# Reading an antibody interface with a DUF2007 protein

Target, a bacterial DUF2007 domain-containing protein (possibly one domain of it): MNWRILAEDEQKVSEELVAVAVAYDDITAKLVQTYLIDHRVLTFTPEAPQVPLYPSIPQPIFIWVPLRKREEAVALLQELALNWAQEEAEEHA

Starting antibody Fv: VH: EVQLQQSGPVLVKPGASVKISCKASGYLLFLFPVHWVRQSNGKSLEWIGRIIPHKGDTSYKHNFKDKASLTVDKSSSTAYMELHSLTSEDSAVYYCARIILAYWGQGTTLTVSS VL: QAVVTQESALTTSPGETVTLTCRSSTGAVADAFMENWVQEKPDHLFTGLIAGTDKRAPGVPARFSGSLIGDKAALTITGAQTEDEAIYFCALWIDELDVFGGGTKLTVL

Backbone model:
């Protein structure tokens, strides 16, 4: 998996939002965001793209949710991670 | 690349039941809800319901609750919609869609004729 | 019994910016309505463009953007192209249901 749930001390709060996950490529970030949205948890990312100094180096993409939805989001992401690991194992078997 | 392949067109008589399939290919698709939508002659799209494959949880628009039954088969990566007690008003093109309506199947034409 | 309303038809020209709107009978559209935009091209070719108000689906050109404008959901095509001639449906999440609008036929002359 090219994403992870942020540890409690990494879950920064800003303007009634909280970062709950980080992904390291655009496709993975969109899949994680879309999973949350499809379960009716809003997600937020910076609107302005940042041009990395070294485009070949993976850039972290933080996935933000409403602070009110932190616990629900983390529970959904824990379930996603478990099923994601099972799917990858079954595809390589 | 995400692809959704639906079963072929169906012609049935009123009162019949049919089962439409939607086979998914692509990375991790089985983790996402499967939405079902229909388009009747010259009408807008109508959301029927959705199923969460790994949980089996379903949600239906109220007028489809007794009309449609959604299921999935994880081993074949196939979602199914069974439609019951068909009438000519159910004649439409039926679609499966995944990842919040981003990816759509090619559609299944259902004709219910007397 | 929410009704989602779109313009029935709009005409634009190549290179122009056009905005399609999507209104809910239940009130002002907000982020919680989970705005979706879907494009229908000939032969029932459906493609999702926007989800969750402003998130572009994979492979969707950057000229397509979703937003909230006033009380409405909006799809803006910045620099319309002839291949953008299509029918555009919005969908809103209302009362635990996805509710589709009637679709907007966009003509690009």
């Amino acid at each position: 998996m090219n994403w992870r749930i942020l540890a409690e001390d990494e879950q920064k709060v800003s303007e009634e939002l909280v970062a709950v996950a980080v992904a390291y490529d655009d496709i993975t970030a969109k899949l994680v965001q879309t999973y949350l949205i499809d379960h009716r948890v809003l997600t937020f990312t910076p609107e302005a793209p940042q041009v990395p100094l070294y485009p070949s180096i993976p850039q972290p993409i933080f996935i933000w949710v409403p602070l009110r939805k932190r616990e629900e989001a983390v529970a959904l992401l824990q379930e996603l991670a478990l099923n994601w690991a099972q799917e990858e194992a079954e595809e390589h078997a | 690349e995400v692809q959704l392949q639906q079963s072929g067109p169906v012609l049935v008589k009123p009162g019949a039941s049919v089962k439409i399939s939607c086979k998914a290919s692509g990375y991790l698709l089985f983790l996402f809800p499967v939405h079902w939508v229909r388009q009747s002659n010259g009408k807008s799209l109508e959301w029927i319901g959705r199923i969460i494959p790994h949980k089996g949880d379903t949600s239906y628009k109220h007028n489809f609750k007794d009309k449609a039954s959604l299921t999935v088969d994880k081993s074949s990566s196939t979602a199914y919609m069974e439609l019951h007690s068909l009438t000519s008003e159910d004649s439409a093109v039926y679609y499966c869609a995944r990842i919040i309506l981003a990816y759509w199947g090619q559609g299944t034409t259902l004709t219910v004729s007397s | 019994q929410a009704v989602v309303t779109q313009e029935s038809a709009l005409t634009t020209s190549p290179g122009e910016t056009v905005t399609l709107t999507c209104r809910s009978s239940t009130g002002a559209v907000a982020d919680a309505f989970m705005e979706n935009w879907v494009q229908e091209k000939p032969d029932h070719l459906f493609t999702g463009l926007i989800a969750g108000t402003d998130k572009r689906a994979p492979g969707v050109p950057a000229r397509f953007s979703g937003s909230l404008i006033g009380d409405k959901a909006a799809l803006t095509i910045t620099g319309a192209q002839t291949e953008d001639e299509a029918i555009y449906f919005c969908a809103l999440w209302i009362d635990e249901l996805d509710v589709f609008g009637g679709g907007t036929k966009l003509t690009v002359l």

Numbering runs sequentially along each chain. The site includes a target helix carrying L31, T34, Y35, I37, D38 and H39, the following loop from R40 to F44, and a helical stretch from E79 to E91. The heavy chain initially meets the helices, and the light chain meets the loop.

All structures and binding changes here are computational predictions, not observations. Each design is compared with its parent, the best design so far.

## 1. Heavy-chain I100K and light-chain M34V

What follows from adding a charge and shortening a methionine?

Prediction: The pair is strongly disfavored by the calculation. In the parent, heavy-chain I100 rests against target T34, I37 and D38, and light-chain M34 against target R40 and L42. Either replacement could spoil that packing, but the variant cannot be placed reliably.

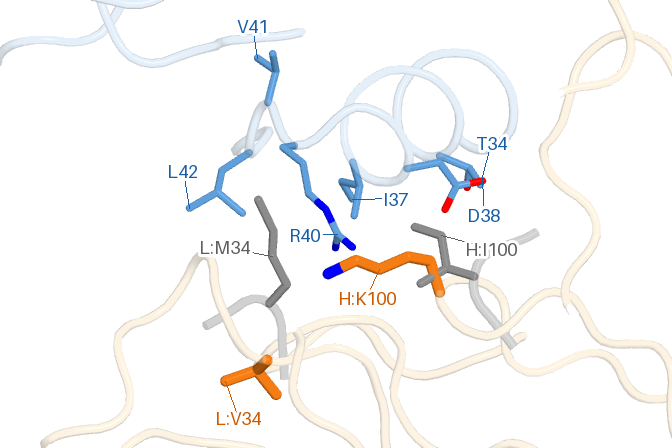
Heavy-chain I100K and light-chain M34V near target I37, D38, R40 and L42, with old side chains gray, new ones orange and target residues blue. Throughout, dashed lines are the polar contacts of just the one model drawn; the text goes by what most predictions agree on, which may be fewer bonds.

## 2. Heavy-chain L28H and F32L

How do histidine and leucine fare in CDR-H1?

Prediction: This design is expected to be a weaker binder. Heavy-chain L28 originally meets target W84 and E87, while heavy-chain F32 covers target L31, T34 and Y35. Reduced nonpolar contact is plausible, though the new arrangement is uncertain.

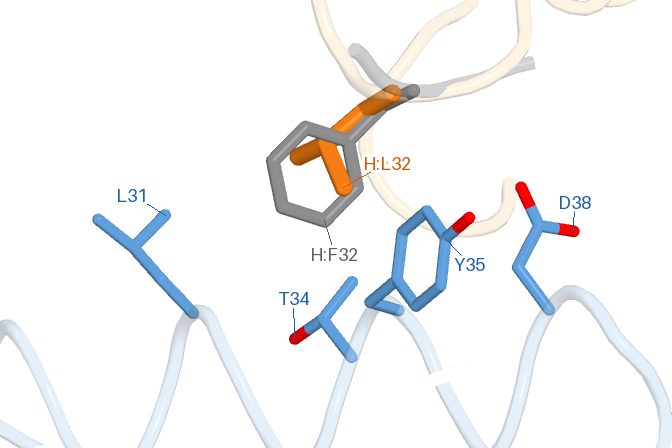
Heavy-chain F32L beside target L31, T34, Y35 and D38.

## 3. Heavy-chain L31F and light-chain D31E

What if two side chains grow while keeping their character?

Prediction: The change is computed to be unfavorable. The parent's leucine touches target L80 and N83, and its aspartate touches target L42. Crowding is possible, but there is no dependable structure to show it.

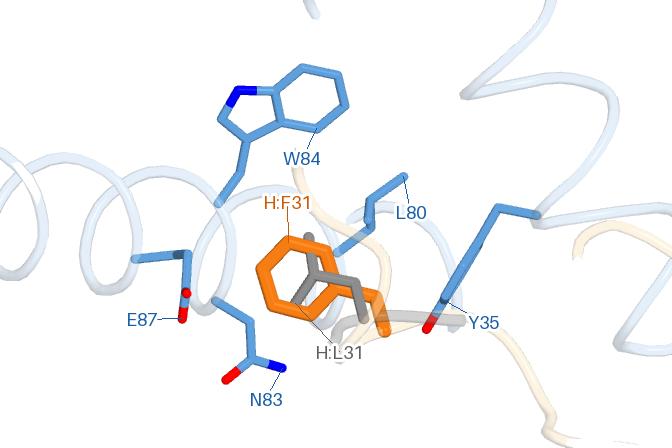
Heavy-chain L31F among target Y35, L80, N83 and W84.

## 4. Heavy-chain P33I and light-chain D98G

What happens when a proline and an acid are replaced together?

Prediction: The calculation finds little difference, so the parent stays. Heavy-chain I33 keeps proline's contacts with target D38 and H39 and adds a backbone hydrogen bond to D38, while heavy-chain H35 loses its bond there. Glycine removes the light-chain salt bridge to target R40. Gains and losses may cancel.

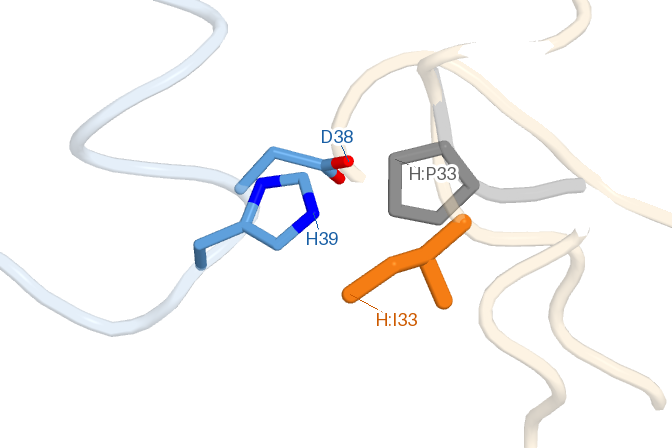
Heavy-chain P33I with target D38 and H39.

## 5. Heavy-chain Y27D and light-chain D31N

How does adding one acid and removing another affect the complex?

Prediction: The design comes out behind. Heavy-chain Y27 had lain against target W84 and hydrogen-bonded to both it and E88. Aspartate lacks the ring and might repel that glutamate, although its placement is unresolved.

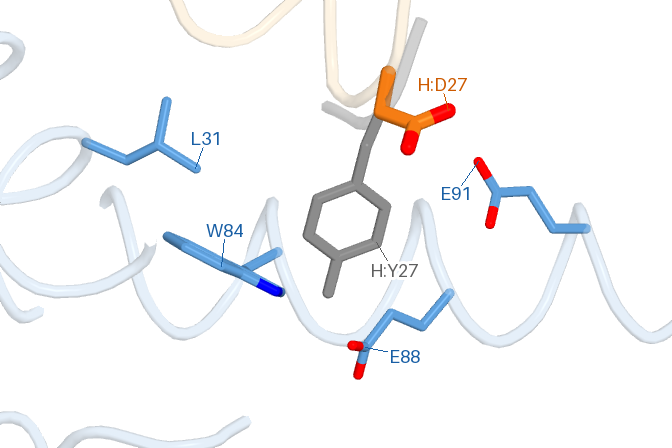
Heavy-chain Y27D near target L31, W84, E88 and E91.

## 6. Heavy-chain P33I

What does this replacement do alone?

Prediction: It is strongly favored by the calculation, and this design becomes the parent. Unlike proline, isoleucine has a backbone NH to donate, and the new backbone bond to target D38 probably explains the gain. The losses are heavy-chain hydrogen bonds from H35 to target D38 and from Y27 to target W84, plus heavy-chain I99's contact with target T34. Comparison with design 4 implies that light-chain D98G was costly.

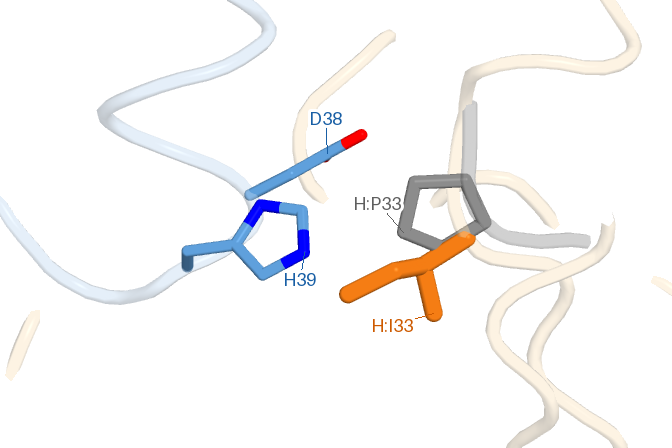
Heavy-chain P33I beside target D38 and H39.

## 7. Light-chain D98W

How does tryptophan compare with aspartate in CDR-L3?

Prediction: It is predicted to destabilize the complex greatly. No reliable geometry emerges, but a bulky neutral ring cannot reproduce aspartate's salt bridge to target R40.

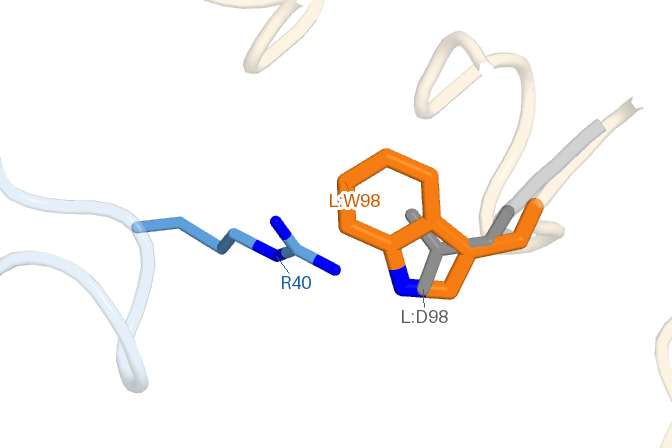
Light-chain D98W near target R40, overlaid on the parent's pose.

## 8. Heavy-chain L31T and light-chain M34I

What is the effect of branching closer to the backbone?

Prediction: A weaker binder is expected. Heavy-chain T31 touches target Y35, where leucine touched target N83. Light-chain I34 retains target R40 and L42 but loses I37, and light-chain D31 parts from target L42. Shorter reach may outweigh a new hydrogen bond from heavy-chain H54 to target N83.

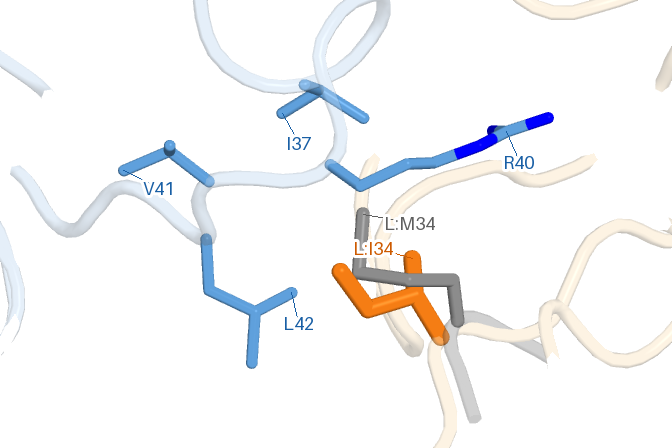
Light-chain M34I with target I37, R40, V41 and L42.

## 9. Light-chain D98Y

What about a ring bearing a hydroxyl?

Prediction: Tyrosine comes out far behind. Its position is uncertain, but it offers no negative charge to target R40. Glycine, tryptophan and tyrosine together suggest that the salt bridge itself matters.

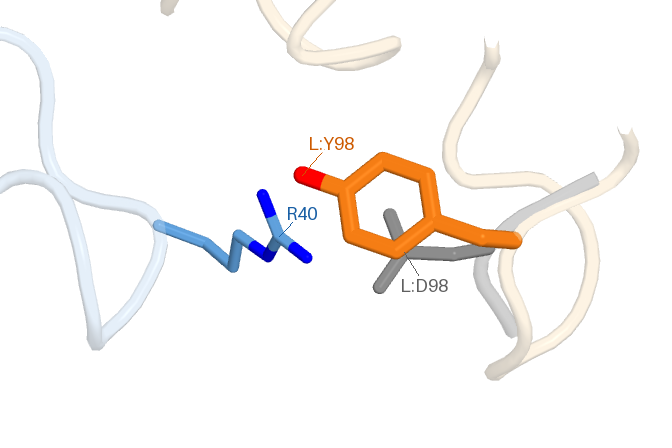
Light-chain D98Y near target R40, superimposed on the parent's pose.

## 10. Heavy-chain F30N and light-chain M34F

What if one chain loses a phenylalanine and the other gains one?

Prediction: The pair is computed to be favorable and is carried forward. Light-chain F34 keeps methionine's contacts with target I37, R40 and L42 and adds V41, suggesting a fuller fit against the loop. Heavy-chain F30 had no consistent partner, and asparagine only grazes target E87, which heavy-chain L28 releases. Neither replacement is tested alone.

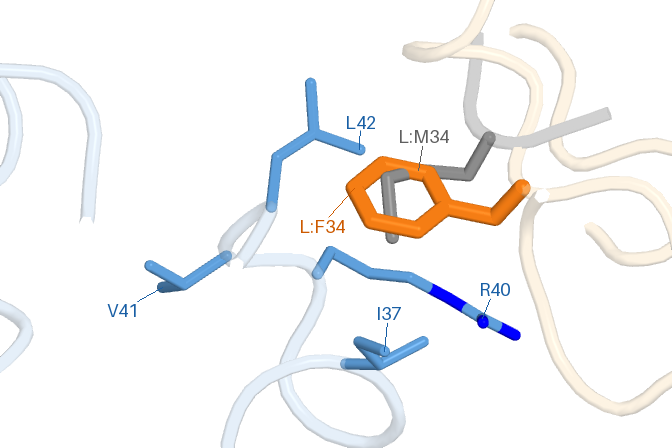
Light-chain M34F among target I37, R40, V41 and L42.

## 11. Heavy-chain L28I and light-chain A51Y

How do a leucine isomer and a larger framework residue fare?

Prediction: The calculation disfavors them. Heavy-chain residue 28 shifts from target W84 to E87, while light-chain Y51 settles against target I37, which alanine only brushed. Heavy-chain N30 gains a hydrogen bond to target E87. Leaving the tryptophan may cost more than these additions return.

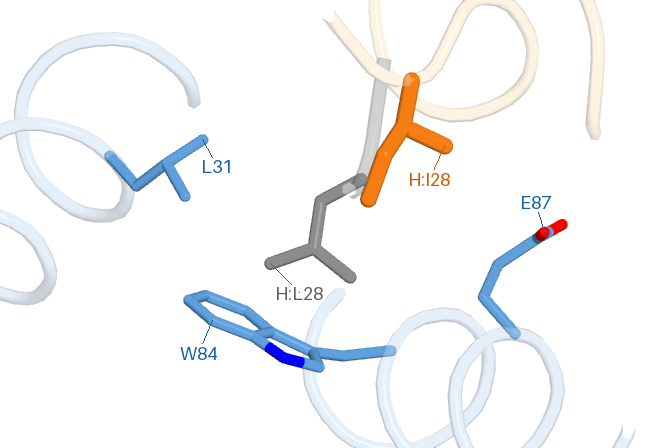
Heavy-chain L28I near target L31, W84 and E87.

## 12. Heavy-chain L28Y and I52N

What happens when two aliphatic residues give way to more polar ones?

Prediction: The design is computed to be about level with the parent, which stays. Tyrosine meets target L31 in place of W84. Asparagine skims target H39 and E79, where isoleucine sat against H39. The exchanged contacts appear to offer no net advantage.

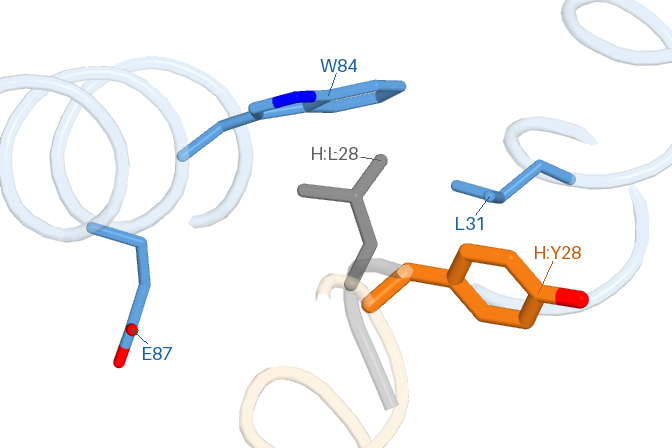
Heavy-chain L28Y beside target L31, W84 and E87.

## 13. Heavy-chain I100K and light-chain F34I

How does lysine in CDR-H3 behave alongside a light-chain isoleucine?

Prediction: This is expected to be a much weaker binder. Lysine keeps target I37 and D38 but loses T34, and it brings positive charge close to target R40. Light-chain I34 gives up target I37 and V41. Repulsion and lost packing may both contribute, consistent with designs 1 and 8.

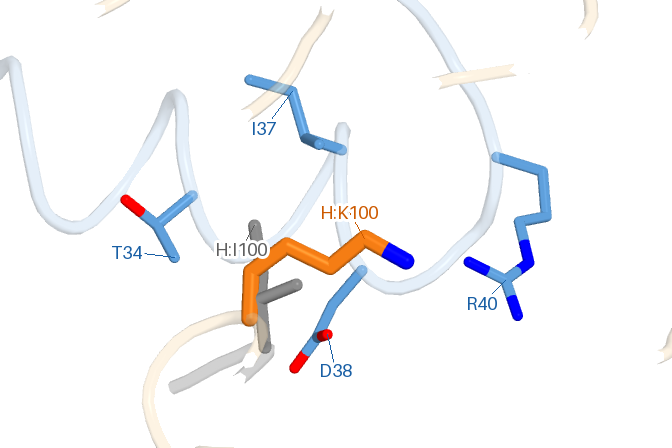
Heavy-chain I100K with target T34, I37, D38 and R40.

## 14. Heavy-chain Y27F and I33H

What follows from removing a hydroxyl and introducing an imidazole?

Prediction: Together they are predicted to stabilize the complex, and both are kept. The parent's tyrosine touched only target L31, whereas phenylalanine also reaches target W84, E87 and E88. Histidine gives up packing with target H39 but keeps the backbone bond to target D38 and adds hydrogen bonds to that residue's backbone and side chain.

Heavy-chain L28 gains contact with target N83 and E87, including a backbone bond to the latter, while heavy-chain L31 and H54 lose target W84 and N83, respectively. Either replacement could drive the gain.

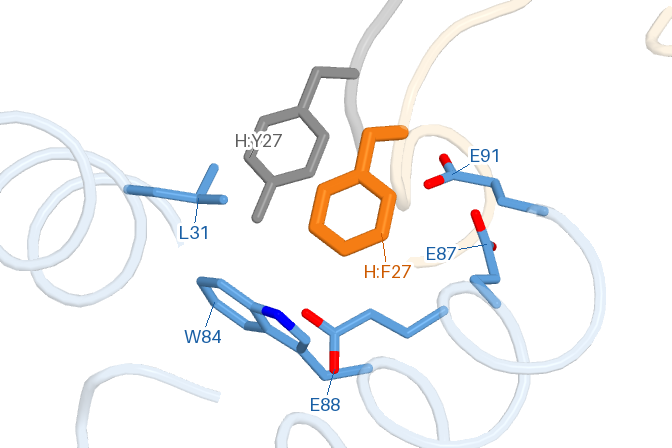
Heavy-chain Y27F among target L31, W84, E87 and E88.

## 15. Light-chain G52V and K55T

What if one CDR-L2 residue grows as another shrinks?

Prediction: Computed binding is essentially unchanged, and the parent is retained. Valine leans on target I37, while threonine gives up lysine's contact there and just brushes target K30. One contact seems to substitute for the other.

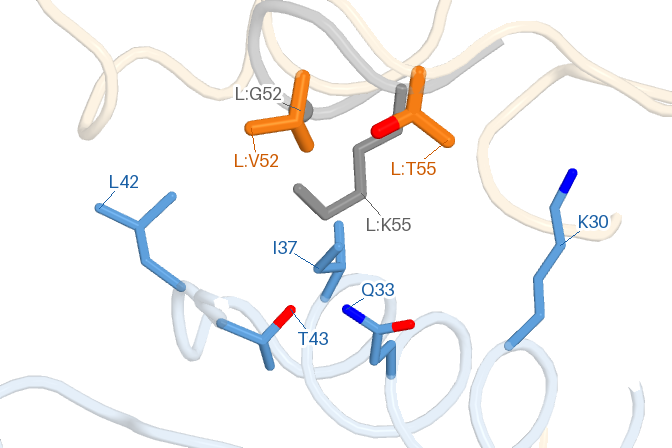
Light-chain G52V and K55T near target K30, Q33 and I37.

## 16. Heavy-chain F27H and L28F

What happens if phenylalanine moves along one position and histidine takes its place?

Prediction: The design comes out far behind. Heavy-chain F28 takes over target L31, W84, E87 and E88, and heavy-chain H27 hydrogen-bonds to target E91. Three hydrogen bonds disappear: heavy-chain L28 to target E87, heavy-chain L31 to target H39, and heavy-chain H33 to the backbone of target D38. This suggests that CDR-H1 sits less well overall.

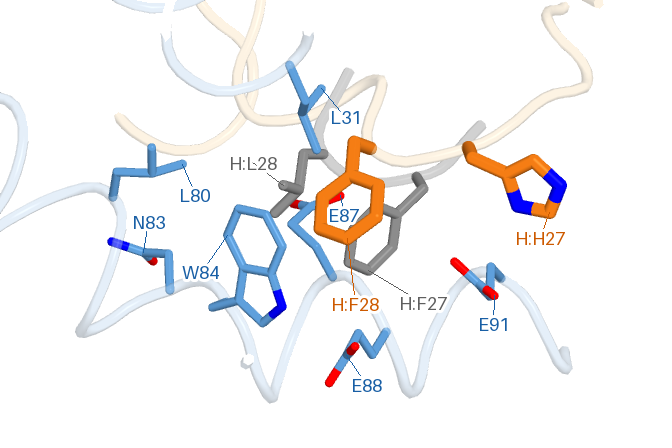
Heavy-chain F27H and L28F beside target L31, W84, E87 and E91.

## The resulting design and the target's preferences

Design 14 is the best overall and is predicted to bind far better than the start. It carries heavy-chain Y27F, F30N and P33H (by way of isoleucine), plus light-chain M34F.

Final sequence: VH: EVQLQQSGPVLVKPGASVKISCKASGFLLNLFHVHWVRQSNGKSLEWIGRIIPHKGDTSYKHNFKDKASLTVDKSSSTAYMELHSLTSEDSAVYYCARIILAYWGQGTTLTVSS VL: QAVVTQESALTTSPGETVTLTCRSSTGAVADAFFENWVQEKPDHLFTGLIAGTDKRAPGVPARFSGSLIGDKAALTITGAQTEDEAIYFCALWIDELDVFGGGTKLTVL

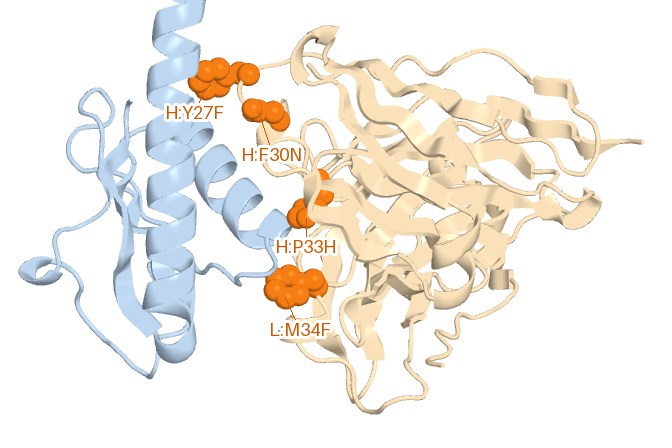
The final complex, with the target pale blue, the binder pale orange and side chains differing from the start as orange spheres.

Along the helices, the predictions favor a backbone donor for target D38 at heavy-chain position 33, where histidine offers further hydrogen bonds. Around it they favor nonpolar heavy-chain residues: F27 and L28 by target W84, L31 and F32 by target Y35, and I100 by target T34 and I37. Heavy-chain H54 and K55 pair with target E79, though neither is varied here.

At the loop, they favor light-chain F34 across target I37, R40, V41 and L42, and the negative charge of light-chain D98 opposite target R40.

They argue most directly against removing that charge or keeping proline at heavy-chain position 33. Paired replacements also caution against lysine at heavy-chain position 100, aspartate or histidine at heavy-chain position 27, and short branched side chains at light-chain position 34.